What a heavy and a light chain can grip on Hfq

The most distinctive residue of this site is a glutamate on a helix of Hfq, a bacterial RNA-binding protein that assembles into rings. This acid sits beside lysines and greasy leucines, so one small surface asks a binder for charge, polarity and oil at once. The target here is Hfq from Bacillus, and the binder is an antibody Fv, with its heavy chain called HC and its light chain LC. Every statement about binding below comes from computed structures, not from laboratory measurement.

Target, Hfq: MEETKLKVLQKERNRNRNRNRNTVSLQEKLLQEAMQEKKNVTLILLKGFHIKGTIQGYDLYSILIEAEGKQQLVYKHAISTIRF

Starting design, HC then LC: VH: QVQLLESGGKLVKPGGSLRLSCAASGFTFNDYSMIWIRQAPGKGLEWISYINSDGNRKIYADSLMGRFTISRDNAKNSLYLQMNSLRTEDTAVYYCARRLLTFDLDTGSLTLDFHWGQGTLVTVSS VL: DIVMTQSPLSLPVTPGEPASISCRSSQSLLRPIGLNYLEWYLQKPGQSPQLLIYLASNRASGVPDRFSGSGSGTDFTLKISRVEAEDAGVYYCMQSRQFPDTFGGGTKVEIK

This is the structural model for those sequences.
């Protein structure tokens, strides 16, 4: 439990550093394009779950994703990768 | 470890039909959009069809004139191309491929994964 | 459809020398988000094509740094700084900006 939480905290720190290096701009561009084109994307969570759906919105910290008419708000710190 | 293996290519007479298969292994097939691309002997590459991961969006090159149908069976990790009303100009090696753009939130890197099968030869001749 | 035009059609190269391949598109491949949806592929003799470059300038995994891509909009270039014997084959550009994806006609690189 403590090791898993430490790994999550380390990944969140790495992401904050990446945001400071302007990588948020590229991430946001790709999310914007996927939302405009209504693309199905896959969010790969740090715990291994996959969430597949269309991007309905996002901000600095979260992504709103919809599958089968149901929306989920997913915090970016819980996401490992996005497959477009 | 990622493998795509096409099968079903053979000699067929003009006007005939043929179904190609693409068997996928070494990855989670259900997460990927799939593509068929063909190459006539001695010629360049031609994109011909696309299917999204759920199978509910399919796109075809206009040159096919509605003669081909792409489909997938996610339970069998398989992609299919049903080809009808075959013509001599359909003679080609047919490749299946997967294409995926991935953004890694830990590293901030963007990576394209585009993997091609080995191809299967379809010959349409009298 | 977006028409992709490659030049030259054939490119004989002495090992160790540079090579340059041009690709032009009939429409801009630059999307509003600032990314060019242009890819380069190599098909070695008897093999399936393999990805070299994506988004105009990013090298695919495992591709040597002697390969580089450049360009934006409608004009793109693939450069090989020092050609090796294993680089022989046909090079294709492809646009993925809009369906249907379309390929250039190919450039055959031959080692003299």

Residues are numbered sequentially along each chain, not by an antibody scheme. The glutamate is E33 of the target, with a second acid, E37, further along the same helix. In the starting model three residues of the first LC loop (CDR-L1) met E33: R31 formed salt bridges with E33 and E37, Y37 hydrogen-bonded to E33, and I33 lay against K29 and E33. LC L35 covered L26. The long third HC loop (CDR-H3) ran along the target's final strand, where the backbones of L101, F103 and L105 hydrogen-bonded with those of F84, I82 and S80. The L105 side chain also nestled among K76, I79, S80, T81 and I82, while L110 covered L26 and L30. Elsewhere on HC, D31 paired with R83 and D54 with K52.

Trial 1 made the mutation LC R31K. The arginine had formed salt bridges with target E33 and E37. With lysine the design is expected to be a stronger binder, and it became the working design. Lysine kept both salt bridges, as its positive charge allows, so the listed contacts do not show where the gain came from.

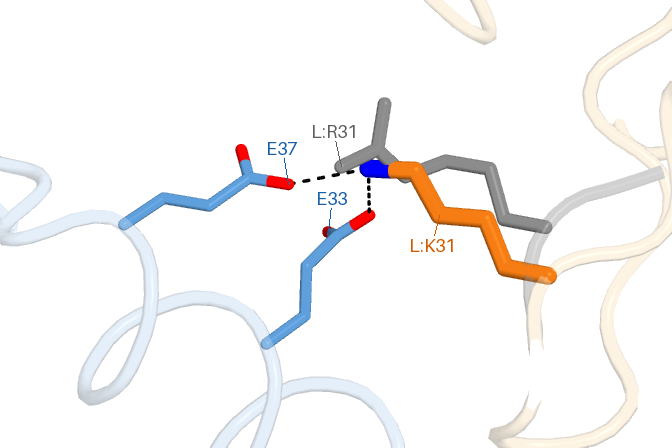
Close-up of LC R31K, with the old side chain in gray, the new one in orange and target residues E33 and E37 in blue. These views use one predicted model apiece and draw its polar contacts as dashes; the description keeps to bonds found in a majority of the models.

Trial 2 combined three mutations: HC D31F, HC T102L and LC I33L. D31 had paired with target R83, T102 had rested on T81, and I33 had covered K29, Q32 and E33. The triple mutant is expected to be a much weaker binder, and the working design stayed as it was. The prediction gave no trustworthy placement for the new side chains. Trading D31 for phenylalanine removed a charge that suited R83, which may have contributed, but the three changes cannot be separated.

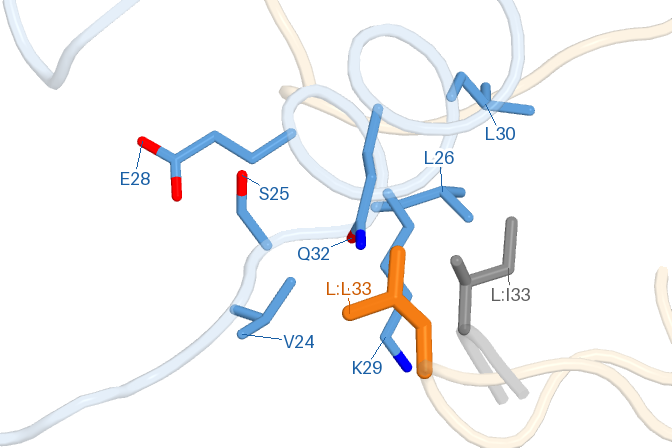
Close-up of LC I33L, the variant laid onto the earlier design's pose, with target residues V24, S25, L26, E28, K29, L30 and Q32.

Trial 3 made the mutation HC L101P. The leucine had leaned on target L30, and its backbone had hydrogen-bonded with that of F84. A much weaker binder is expected, so the mutation was not kept. No reliable arrangement emerged for P101. Proline is stiffer than leucine and has fewer ways to hydrogen-bond through its backbone, which probably suits a strand-pairing position poorly.

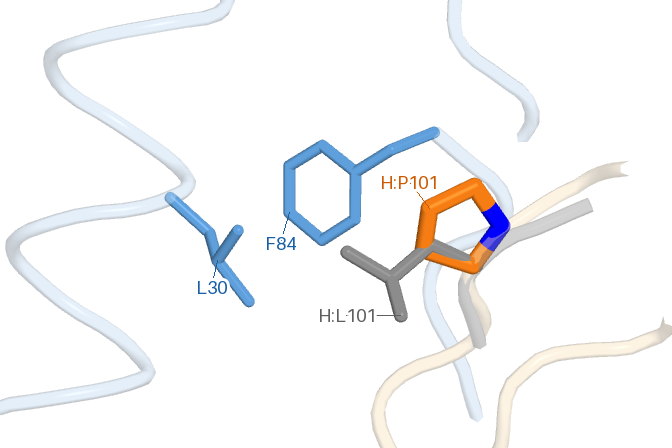
Close-up of HC L101P, with target residues L30 and F84.

Trial 4 made the mutation HC L110M, near the end of CDR-H3, where the leucine had covered target L26 and L30. This variant, too, is expected to be a much weaker binder, and the working design was unchanged. The model could not place M110 with confidence. Both side chains are nonpolar, so loss of greasiness is not the explanation; the difference in shape may matter, but the contacts do not settle it.

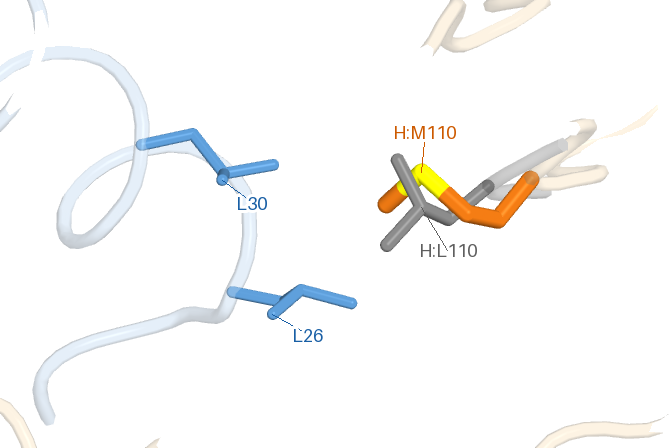
Close-up of HC L110M, the variant laid onto the earlier design's pose, with target residues L26 and L30.

Trial 5 made the mutation HC L105S. This leucine had the widest reach in the loop, touching target K76, I79, S80, T81 and I82, with a backbone hydrogen bond to the backbone of S80. With serine the design is expected to be a much weaker binder, and it was set aside. Its placement could not be trusted. Serine is small and polar, so it probably could not fill the space the leucine had occupied against I79 and I82.

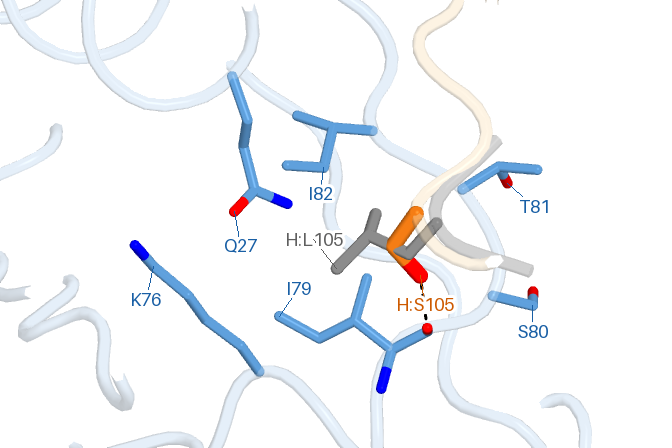
Close-up of HC L105S, with target residues Q27, K76, I79, S80, T81 and I82.

Trial 6 returned to the same leucine with HC L105Q, so the contacts at stake were again K76, I79, S80, T81 and I82. The glutamine variant is expected to be a weaker binder, and the working design held. Q105 kept the backbone bond with S80, gained a hydrogen bond to Q27 and still touched I79 and S80, while HC F103 picked up contact with I82. The likely cost was a polar side chain in a largely nonpolar spot, which the new hydrogen bond did not repay.

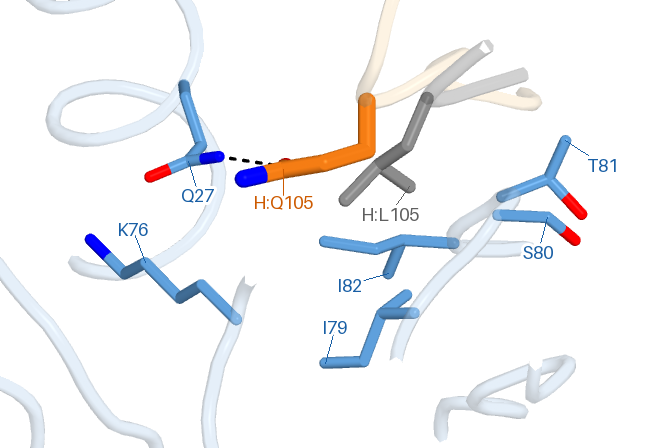
Close-up of HC L105Q, with target residues Q27, K76, I79, S80, T81 and I82.

Trial 7 made the mutation LC G34V, in CDR-L1 between two residues that face the helix. The glycine had only a slight contact with target K29. The prediction is of a much weaker binder, and the glycine stayed. V34 found no dependable position. Valine adds bulk where there had been no side chain, and that may have disturbed the loop.

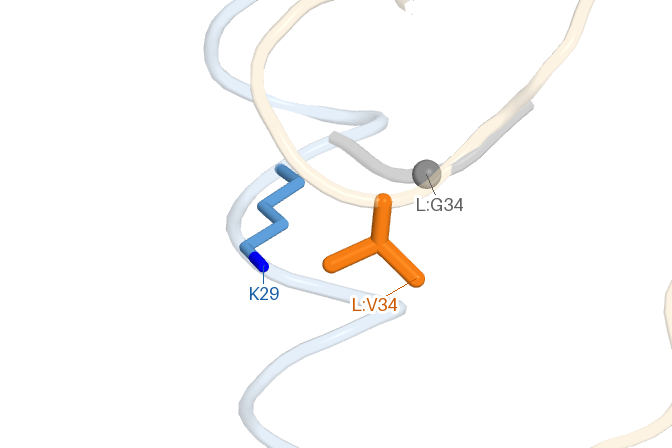
Close-up of LC G34V, with target residue K29.

Trial 8 combined HC F103Y, HC L105I and LC L35S. F103 had covered target Q27 and bonded through its backbone with I82; L105 had its broad set of contacts around I79; LC L35 had rested on K29 and L30. Together the mutations are expected to make a weaker binder, and none was carried forward. The pose shifted. Y103 touched Q27, L30 and F84, but I105 reached only I79 and I82, and S35 had no lasting contact. Losing nonpolar surface at LC 35 is one plausible cause, though the trial cannot assign blame.

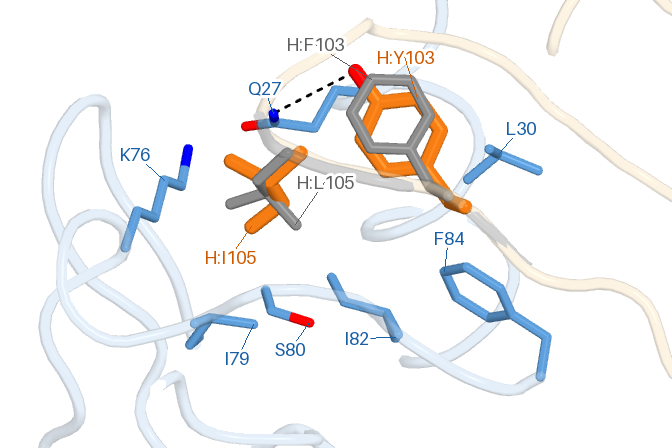
Close-up of HC L105I and HC F103Y, with target residues Q27, L30, K76, I79, S80, I82 and F84.

Trial 9 made the mutation LC I33V. The isoleucine had lain over target K29, Q32 and E33. Here the variant is expected to be a stronger binder, and V33 entered the working design. The valine sat against K29 and L30 instead. It is slightly smaller and still nonpolar, so it may have settled more easily beside L30, though it touched fewer residues.

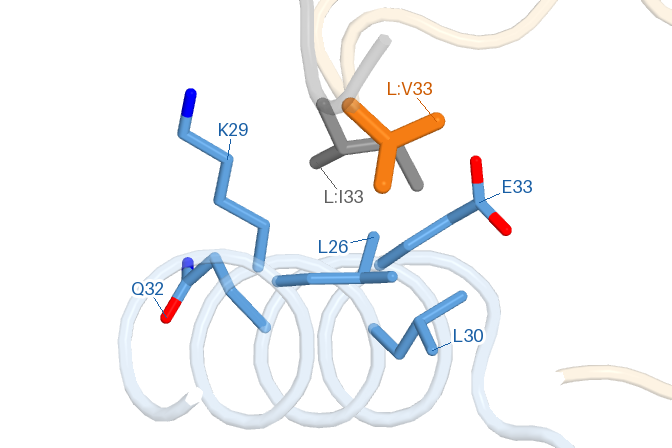
Close-up of LC I33V, with target residues L26, K29, L30, Q32 and E33.

Trial 10 changed the same position again, with LC V33M, starting from the valine's contacts with K29 and L30. Another gain is predicted: the methionine variant is expected to be a stronger binder, and it became the working design. M33 covered K29, Q32 and E33, HC L105 touched K76, and LC L35 met K29 and L30. In exchange, HC D54 lost a hydrogen bond to N40 and LC K31 its salt bridge with E33. Methionine's longer nonpolar side chain probably covers more of the helix, which may outweigh those losses.

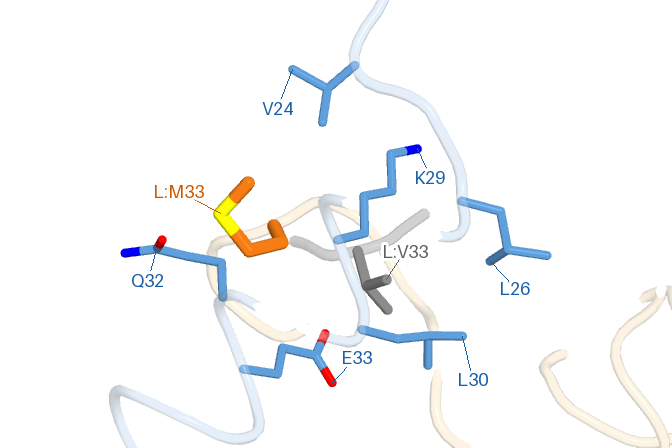
Close-up of LC V33M, with target residues V24, L26, K29, L30, Q32 and E33.

Trial 11 combined HC L101Q, HC T102A and LC D101Y. L101 had touched target F84 and bonded with it backbone to backbone, T102 had rested on T81, and LC D101 had no stable contact with the target. The combination is expected to be a stronger binder, and all three mutations were carried forward. Q101 kept the backbone bond, A102 only grazed T81, I82 and R83, and Y101 still had no stable contact. HC D31 lost its salt bridge with R83, D104 its contact with T81, and L110 its contact with L26. The contacts do not explain the gain, and it cannot be credited to any one mutation.

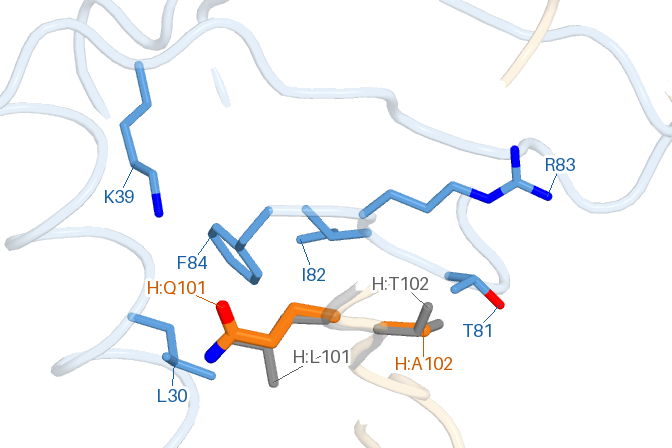
Close-up of HC L101Q and HC T102A, with target residues L30, K39, T81, I82, R83 and F84.

Trial 12 made the mutation LC Y37K. The tyrosine had covered target E33 and hydrogen-bonded to it. Lysine offers a full positive charge instead, yet the variant is expected to be a weaker binder, and tyrosine was retained. K37 did form a salt bridge with E33, but it also came near K39, another positive charge. M33 lost its contact with E33, and LC L35 lost L26 and L30. Repulsion from K39 and the loss of the aromatic ring probably both counted.

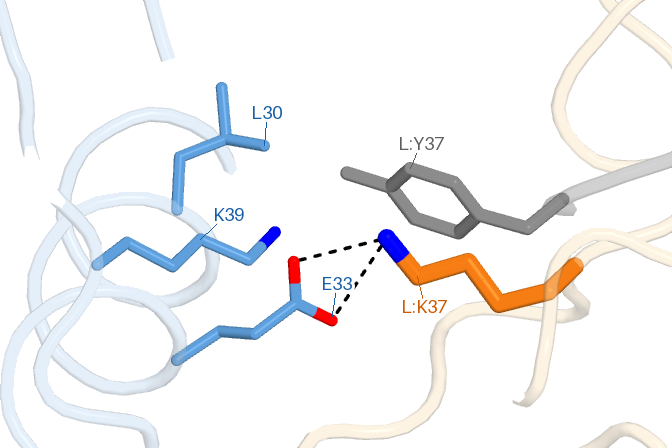
Close-up of LC Y37K, with target residues L30, E33 and K39.

Trial 13 made the mutation LC M33F, where the methionine had covered target K29, Q32 and E33. The two are expected to bind about equally well, so the working design kept its methionine. F33 held the same three contacts and added Q36. Both side chains are large and nonpolar, which may be why the exchange mattered so little.

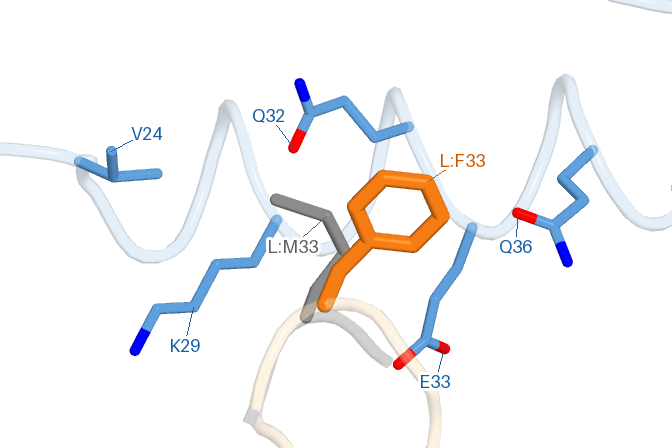
Close-up of LC M33F, with target residues V24, K29, Q32, E33 and Q36.

Trial 14 made the mutation HC Y32S, in the first HC loop. The tyrosine had hydrogen-bonded to target R83 and lain against it. Despite that, no real change in binding is expected, and the tyrosine stayed. S32 made no lasting contact, and HC R98 came near the like-charged R83, but HC D54 gained a salt bridge with K52. That new pairing of opposite charges may have offset the loss.

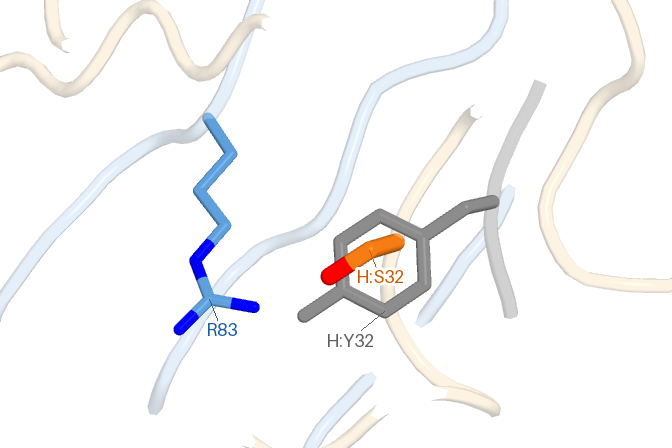
Close-up of HC Y32S, with target residue R83.

Trial 15 made the mutation HC G108N. The glycine, in CDR-H3, had only grazed target L26. The variant is expected to bind about as well as before, and it was not adopted. N108 grazed Q27 instead. With so little contact on either side of the change, there was probably little to win or lose.

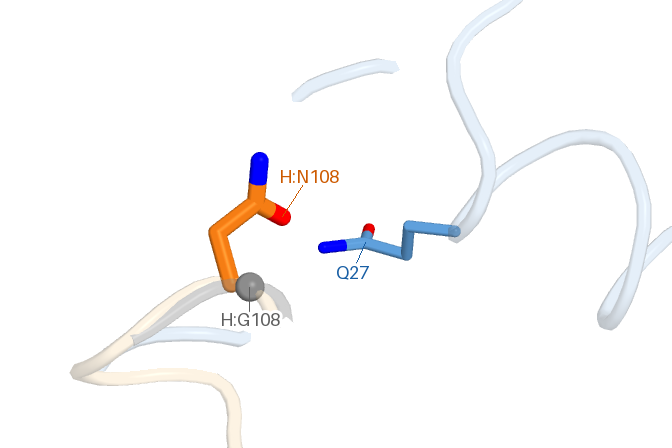
Close-up of HC G108N, with target residue Q27.

Trial 16 combined HC D31F, HC Q101F and LC K31R. D31 had slight contact with target H50, K52 and R83; Q101 had its backbone bond with F84; K31 had lain against E33 and E37, with a salt bridge to E37. This trio is expected to be a much weaker binder, and the working design stood. The binder took up a different pose: F31 lay near N22 and K29, the backbone of F101 bonded to Q32, and R31 rested on M35. The bond with F84 and the salt bridge to E37 were gone, but this trial alone cannot say which mutation was responsible.

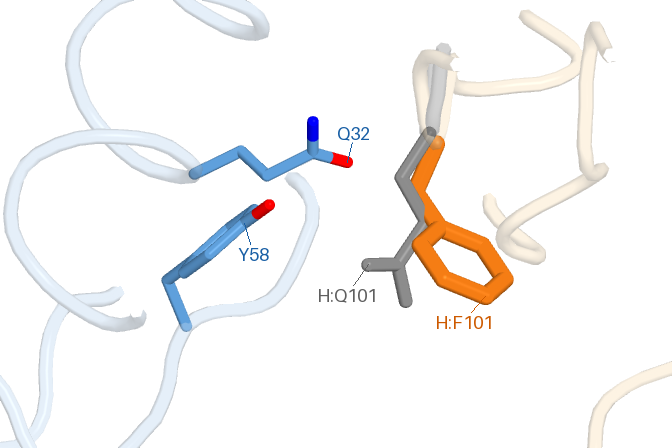
Close-up of HC Q101F, the old binder laid onto the new pose, with target residues Q32 and Y58.

Trial 17 made one of those mutations alone, LC K31R, against the same contacts with E33 and E37. By itself it is expected to give a much weaker binder, and lysine was kept. R31 still formed the salt bridge with E37 and touched E33, losing only its packing against E37. The charge is the same, so the size and shape of arginine may be at fault, but the contacts hardly account for so large a drop. The result does suggest that this mutation contributed to the loss in trial 16.

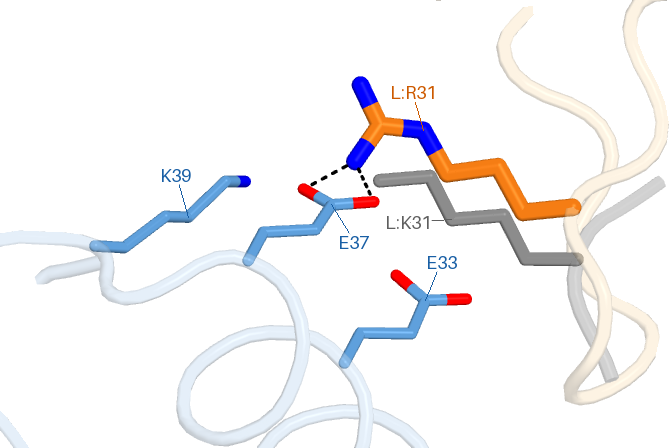
Close-up of LC K31R, with target residues E33, E37 and K39.

Trial 18 made the mutation HC D104E, where the aspartate had only a light contact with target S80. The variant is expected to bind about equally well, and the working design was left alone. E104 grazed S80 in the same way, though HC L105 lost its own contact with that residue. The charge was preserved and the side chain touched little, which fits the small effect.

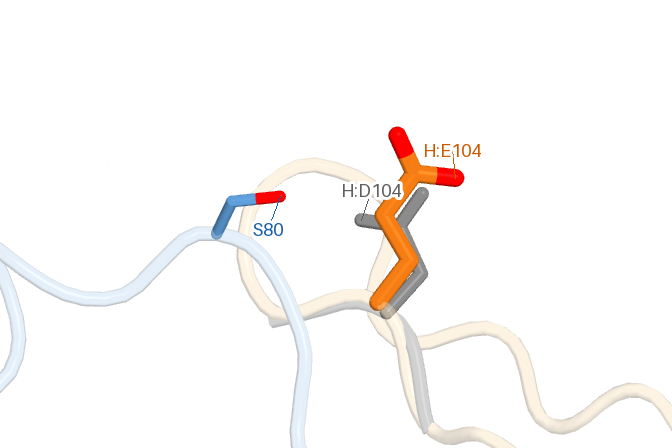
Close-up of HC D104E, with target residue S80.

The overall best was therefore the design from trial 11, which is expected to be a much stronger binder than the start. It differs by five mutations: LC R31K, I33M and D101Y, and HC L101Q and T102A.

Final design, HC then LC: VH: QVQLLESGGKLVKPGGSLRLSCAASGFTFNDYSMIWIRQAPGKGLEWISYINSDGNRKIYADSLMGRFTISRDNAKNSLYLQMNSLRTEDTAVYYCARRLQAFDLDTGSLTLDFHWGQGTLVTVSS VL: DIVMTQSPLSLPVTPGEPASISCRSSQSLLKPMGLNYLEWYLQKPGQSPQLLIYLASNRASGVPDRFSGSGSGTDFTLKISRVEAEDAGVYYCMQSRQFPYTFGGGTKVEIK

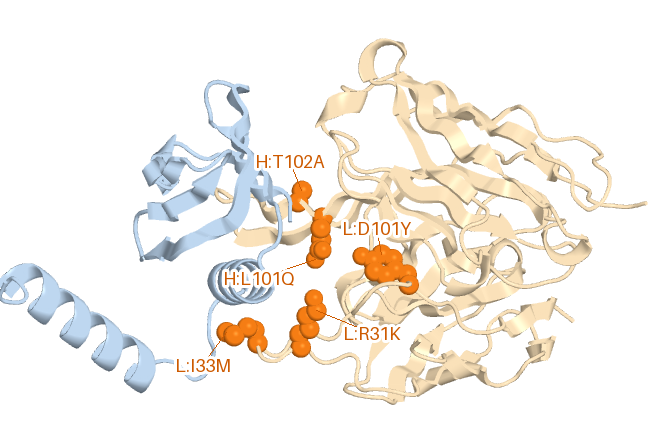
The whole final complex, with the target in pale blue, the binder in pale orange and the side chains that differ from the start as orange spheres.

The predictions favor a binder that meets Hfq on two fronts. Along the final strand, CDR-H3 should pair backbone to backbone with S80, I82 and F84, as HC L105, F103 and Q101 do. Position 105 should stay leucine: serine and glutamine were both predicted to weaken binding, and isoleucine appeared only in a weaker combination. Position 101 seems to need its backbone bond more than a greasy side chain, since glutamine was accepted within a favorable trio, while proline was predicted to be very harmful. Leucine is also favored at HC 110, where even methionine was predicted to fail.

On the helix, LC 31 should be lysine, facing E33 and E37; arginine was predicted to be worse in both direct comparisons. LC 33 should be nonpolar, with methionine and phenylalanine about equal and both larger than the valine that methionine improved on. Leucine there was seen only in a poor combination, so it remains unjudged. LC Y37 suits E33 better than lysine does, perhaps because K39 is close by. LC L35 offers nonpolar cover for L26, K29 and L30, though its replacement by serine was never isolated.

What to avoid is bulk at LC G34, polar side chains at HC 105, and extra positive charge near K39. HC 32, 104 and 108 look more forgiving, at least for the single mutations modelled here. The benefit of HC T102A and LC D101Y remains unassigned, because they arrived together with L101Q.